# Mutations at the interface of a nanobody and a YqcC family protein

Target, a YqcC family protein from Thiolapillus: MRRQAMKDDYQKLSRYLQRLENELQQLGWWSDLPPDSEAFESTAPFCYDRMTLDQWLQWVFIPSFQAIIDADKPLPEKCAITPMGEISWREESPETVTALISLMHDIDSLVSRHE

Starting nanobody, numbered sequentially along the chain: EVQLVESGGGLVQPGGSLRLSCAASGRTLSDYNIAWYRQAPGKGRELVAGILGGTLIMYADSVKGRFTISRDNAKNTLYLQMNSLRPEDTAVYYCVADEPGIDTGGPLAPENFDYWGQGTLVTVSS

Co-folded model of the target and the binder:
Amino acid sequence: MRRQAMKDDYQKLSRYLQRLENELQQLGWWSDLPPDSEAFESTAPFCYDRMTLDQWLQWVFIPSFQAIIDADKPLPEKCAITPMGEISWREESPETVTALISLMHDIDSLVSRHE
Amino acid sequence: EVQLVESGGGLVQPGGSLRLSCAASGRTLSDYNIAWYRQAPGKGRELVAGILGGTLIMYADSVKGRFTISRDNAKNTLYLQMNSLRPEDTAVYYCVADEPGIDTGGPLAPENFDYWGQGTLVTVSS
């Protein structure tokens, strides 16, 4: 395992996750109240049957990646959240979501680059 | 890998209280999504409470206001304080843990938990 390269990636990912939180907050898509506990038991990808994508990013994606970093665990081999953003927000104006989707692409590229 | 050992089960009267403990060894619990599941006789496994990403606490509707999940990182131990116990709470209670991951379903889906304790029996009866 390349220790310095992994630490650099963790720092980049942490910055991307903070920017993702900030973008969701600026759009008004960041909530103080989580979905019901049953939503977190979903077996569907992105919990799409129980959560909106912004909820999934806030309550599942960001905390899961932060936990991986905090535990010094290898990043996942694949990350493909950009297509889901493009589908989920297809009716939003480009000005609203372009920065958010671009950031998700940067995250996908960073994570998938290792494997 | 992490080993999980539950304790604190027993026989208690309706309205009573018990505190379950789950001692972890091998790895630090703070690195995991962690939860309590239970299985009543003749029923499937049911989420009771969970701690996600170290900070988000979730409860099943059936136990909200009566049960409290907590963690002591210094002792590497997960707790479940169970108050106002009812006969319906009778079950084997399992401590469970899962490593953080992205490509699975929801973080509290039962098939995502790789590590299960042996269980501790709680019987609520007159």

All structures and binding outcomes described here are computed predictions, not measurements.

## Binder residues near the target's S37–T43 segment

Y59A, in CDR2 of the binder, is predicted to be neutral, and the starting design remains the parent sequence. Y59 forms a backbone hydrogen bond to target S37, an interaction that may not need the tyrosine ring. The alanine variant cannot be placed reliably on the target, however, so it is uncertain whether the bond survives.

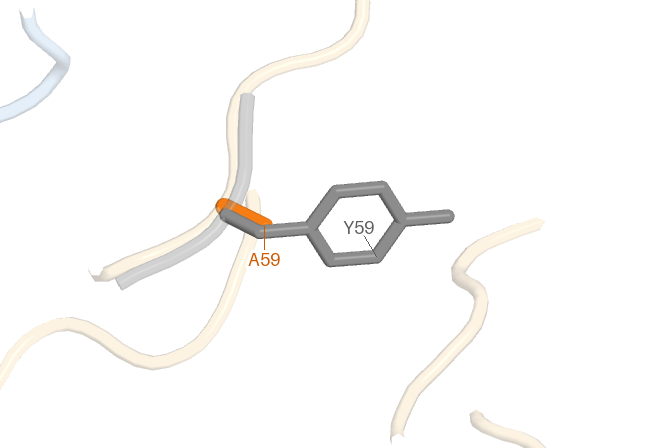
Y59A, with the old side chain in gray and the new one in orange; target residues, blue in close-ups, are too distant to be drawn here. Here and below, any dashes link polar atoms that lie close in one sampled model; some don't hold up in repeat predictions, and the text doesn't count them.

E111G, in CDR3, is predicted to leave binding about the same and is not retained. The glutamate only grazes target T43, and the glycine makes no persistent contact. This acidic side chain therefore seems to contribute little.

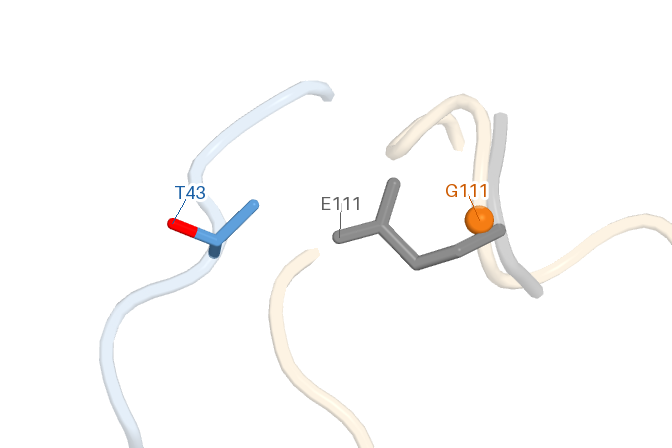
E111G beside target T43.

G106E, also in CDR3, is predicted to be deleterious, so glycine stays. The backbone of G106 hydrogen bonds to the backbone of S42 in a target loop, whereas the variant has no well-defined binding mode. Such a close approach of two main chains probably leaves little room for a side chain, and nearby target E41 may also repel the added charge.

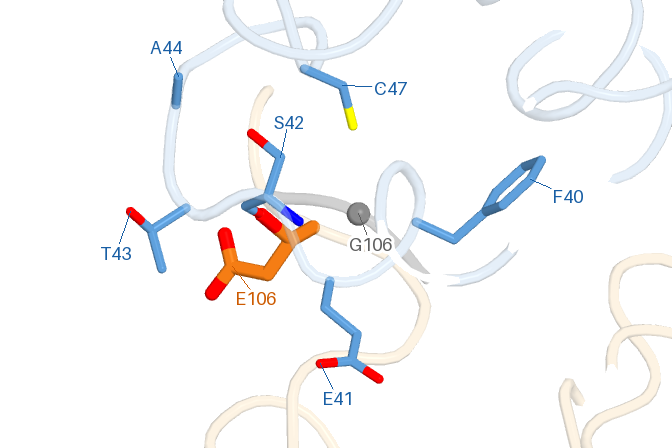
G106E with target residues F40 to A44 and C47.

## CDR3 and the target's V60–A71 helical surface

The D103P variant is predicted to bind more tightly and becomes the parent sequence. The aspartate has no lasting contact with the target, while the proline packs against target V60. Neighboring binder residue I102 also gains a contact with target I68. A nonpolar ring plausibly suits the valine better than a carboxylate does, and proline's restricted backbone may help hold CDR3 in a suitable shape.

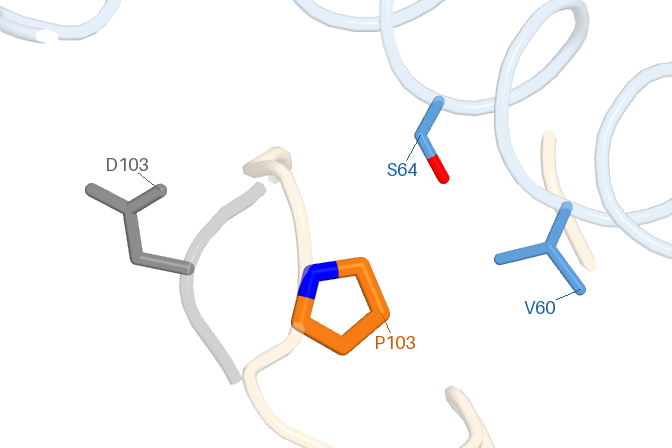
D103P with target V60 and S64, the previous binder superimposed on the new pose.

P100V is predicted to have little effect on binding, and proline is kept. P100 rests against target A67 and I68, and valine against A67 and K73. Elsewhere, binder L56 loses its contact with target P34. One compact nonpolar side chain appears able to stand in for another here without a net gain.

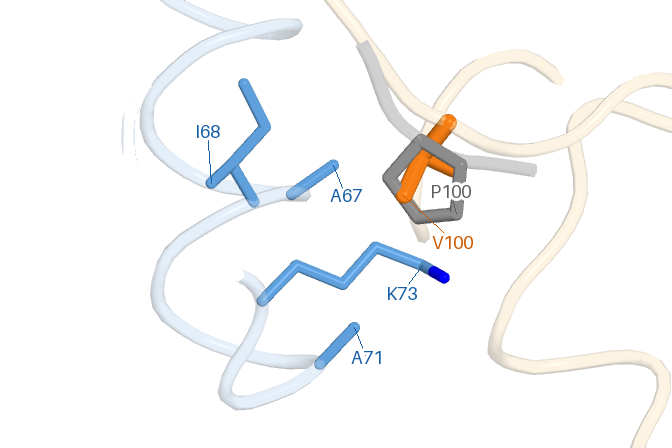
P100V with target A67, I68, A71 and K73.

At the adjacent position, G101V is predicted to be strongly deleterious and is discarded. The glycine lies just within reach of target S64 and I68, and with valine the model finds no dependable arrangement of the complex. A branched side chain may collide with the helix, or the loop may need backbone angles that only glycine adopts easily. Sparse contact is thus no guarantee that a position is free to change.

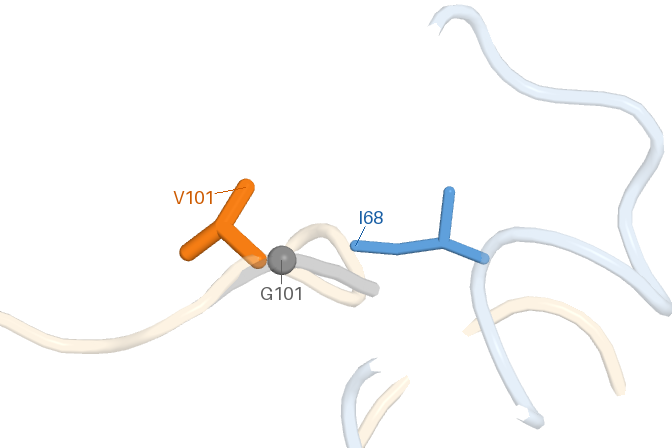
G101V next to target I68.

## CDR2 and the patch around target F40

The M58K variant is predicted to bind more weakly than the parent sequence and is set aside. Binder M58 lies against target P34, S37 and F40, while the placement of the lysine variant is uncertain. Lysine is similarly long and flexible, so the likely cost is bringing a charge onto a largely nonpolar patch.

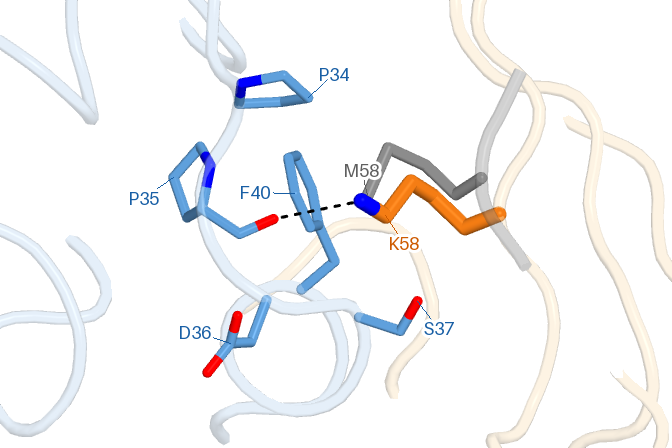
M58K with target P34 to S37 and F40.

M58I is predicted to be neutral, and methionine remains. Isoleucine covers the same target residues, P34, S37 and F40, which suggests that an aliphatic side chain is sufficient. Other contacts shift: binder T104 gains a main-chain hydrogen bond with target F46, binder L56 comes away from target P34 and F40, and binder Y59 loses its bond to target S37. These changes may roughly offset one another.

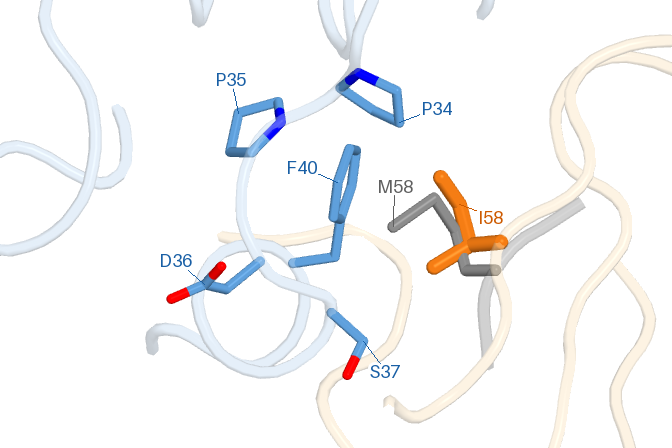
M58I shown with target P34 to S37 and F40.

With M58F, the nanobody is predicted to bind worse, and the mutation is not kept. No reliable complex emerges to show what replaces the methionine's packing. Taken together, the substitutions at this position suggest that nonpolar character is not enough, and that a broad, rigid ring fits less well than an aliphatic chain.

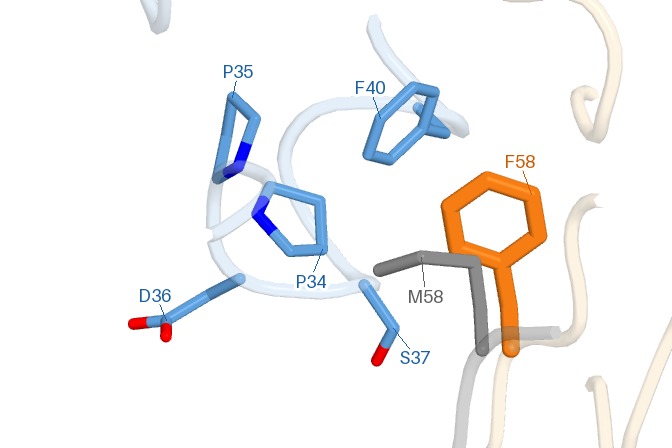
M58F alongside target P34 to S37 and F40.

## The CDRs along the target's W59–K73 stretch

P100E is predicted to weaken binding greatly, leaving the parent sequence unchanged. Proline packs against target A67 and I68, but the glutamate variant cannot be positioned with confidence. Those nonpolar side chains offer a carboxylate no hydrogen bonds to replace the ones it makes with water, and nearby target K73 apparently does not compensate.

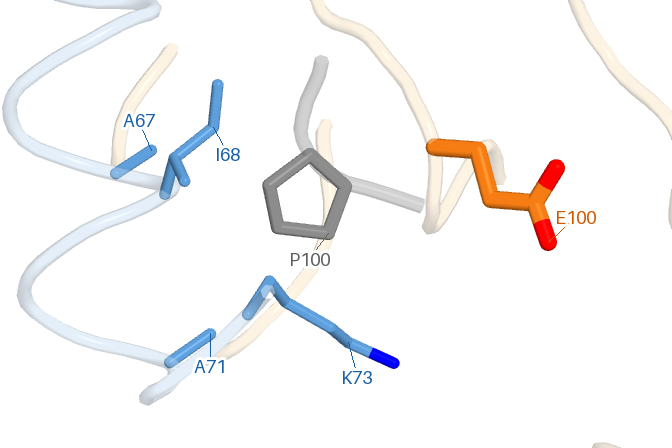
P100E with target A67, I68, A71 and K73, the variant superimposed on the earlier design's pose.

The CDR2 variant G53F is predicted to bind much more tightly and becomes the parent sequence, now G53F/D103P. Glycine makes no stable contact, whereas the phenylalanine lies against P63 and S64 on the target's helical surface. Binder P100 also gains packing with target A71, and binder L108 with target E41. The ring probably fills space that was left empty, burying more surface and perhaps seating CDR3 more closely.

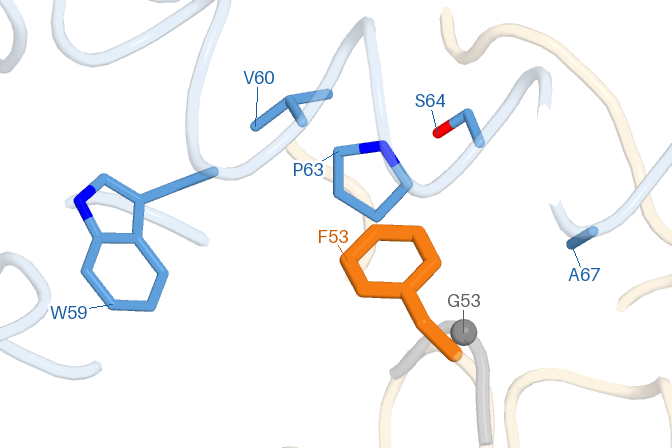
G53F with target W59, V60, P63, S64 and A67.

P100M is predicted to be deleterious and is not carried forward. In the current parent sequence, proline contacts target A67, I68, A71 and K73, of which methionine keeps only A67. Binder D31 also separates from target A71, and binder L56 from target P34. Although it is nonpolar, the flexible methionine chain seems to cover this surface less well than the proline ring.

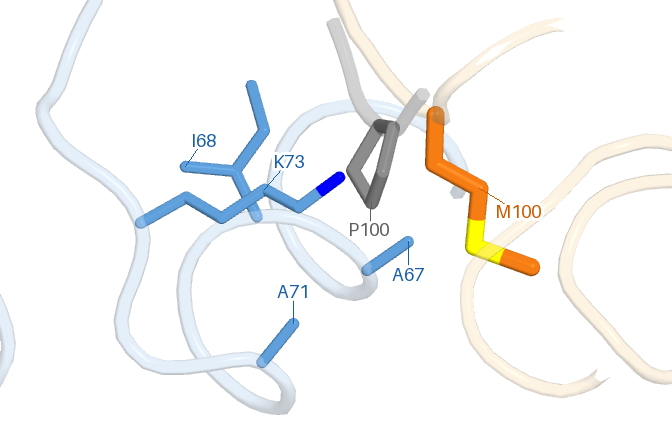
P100M near target A67, I68, A71 and K73.

In CDR1, R27L is predicted to make no appreciable difference, so arginine stays. R27 sits near target K73, another positive residue, and leucine removes that pairing without forming a consistent contact of its own. Binder P100 meanwhile loses its packing with target A71. Either the repulsion is mild, as it can be between charges exposed to water, or the lost packing cancels the relief.

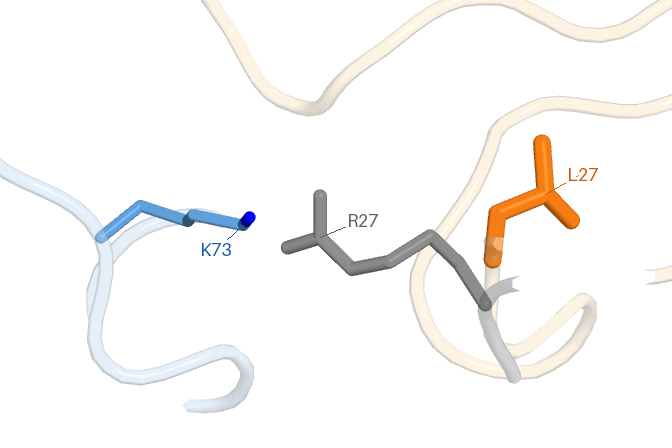
R27L and target K73.

P100F is predicted to be beneficial and joins the parent sequence. Phenylalanine retains the proline's contacts with target A67, I68 and A71 but not with K73, and the salt bridge from binder E99 to target K73 is lost. The contacts alone do not explain the gain. A broad, rigid ring may cover the nonpolar patch more fully than small proline or valine, without the flexibility of methionine or the charge of glutamate.

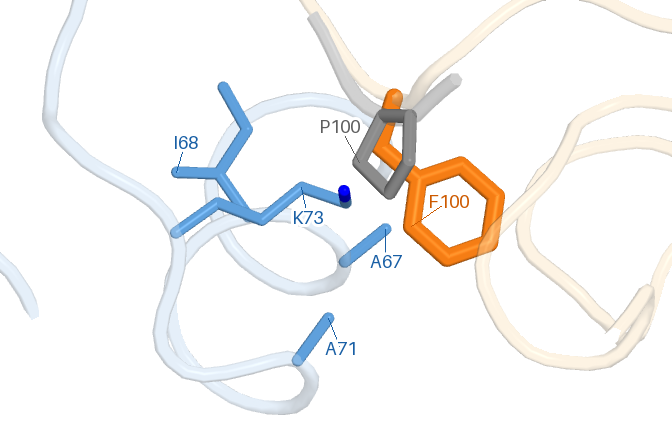
P100F alongside target A67, I68, A71 and K73.

## CDR3 and the target loop at S42

The G106Y variant is predicted to bind far more weakly and is not adopted. Glycine pairs with target S42 through a main-chain hydrogen bond, while the tyrosine variant yields no trustworthy bound structure. Because both charged glutamate and uncharged tyrosine are disfavored here, crowding or backbone strain is a likelier cause than charge alone.

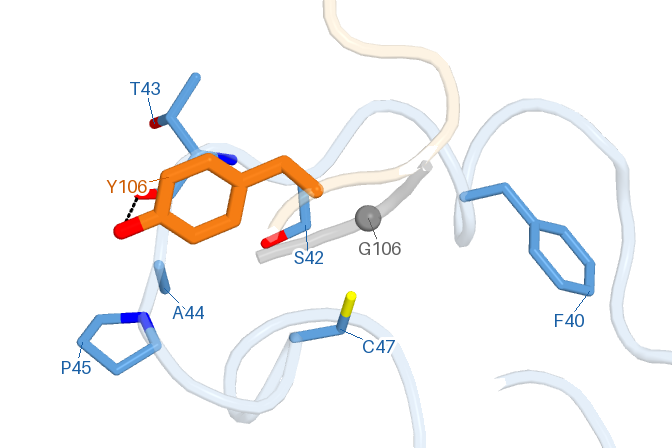
G106Y with target F40, S42 to P45 and C47.

## The whole interface

The best design overall is G53F/P100F/D103P. It is predicted to bind far better than the starting nanobody, and its interface is modelled with confidence.

Its sequence is: EVQLVESGGGLVQPGGSLRLSCAASGRTLSDYNIAWYRQAPGKGRELVAGILFGTLIMYADSVKGRFTISRDNAKNTLYLQMNSLRPEDTAVYYCVADEFGIPTGGPLAPENFDYWGQGTLVTVSS

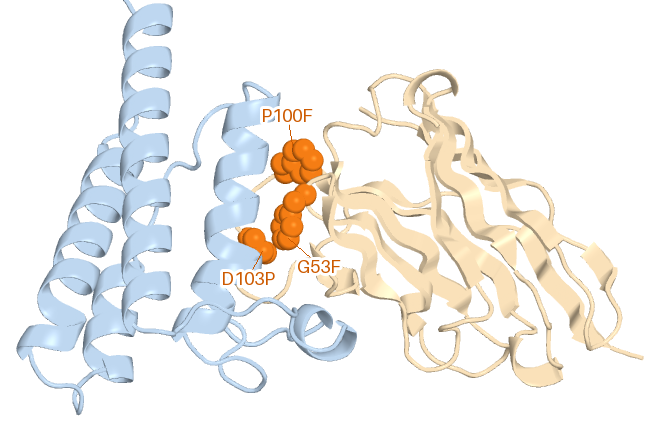
The final complex, with the target in pale blue, the binder in pale orange and the side chains that differ from the start as orange spheres.

The predictions favor a binder that covers the target's helical surface with rigid, nonpolar side chains. Binder F53 lies on target P63 and S64, binder F100 on target A67, I68 and A71, and binder P103 on target V60. Binder I102, which is not varied, adds packing against target S64, F65 and I68. Shape seems to matter at position 100, where valine brings no gain and methionine and especially glutamate are disfavored. Charge pairing with target K73 appears less important than this packing.

Target F40 is the other center of the modelled interface, contacted by binder L52, L56, M58, P107 and L108. Of these, only position 58 is varied, and there the predictions favor methionine or isoleucine over lysine or phenylalanine. Backbone hydrogen bonds from binder Y59, G106 and L108 to target S37, S42 and F40, respectively, border this cluster.

The predictions also favor keeping glycine at binder positions 101 and 106, where CDR3 runs close to the target and every side chain tried is deleterious. Added bulk is favored where there appears to be room for it, as at position 53, and charges are best kept off the nonpolar patches.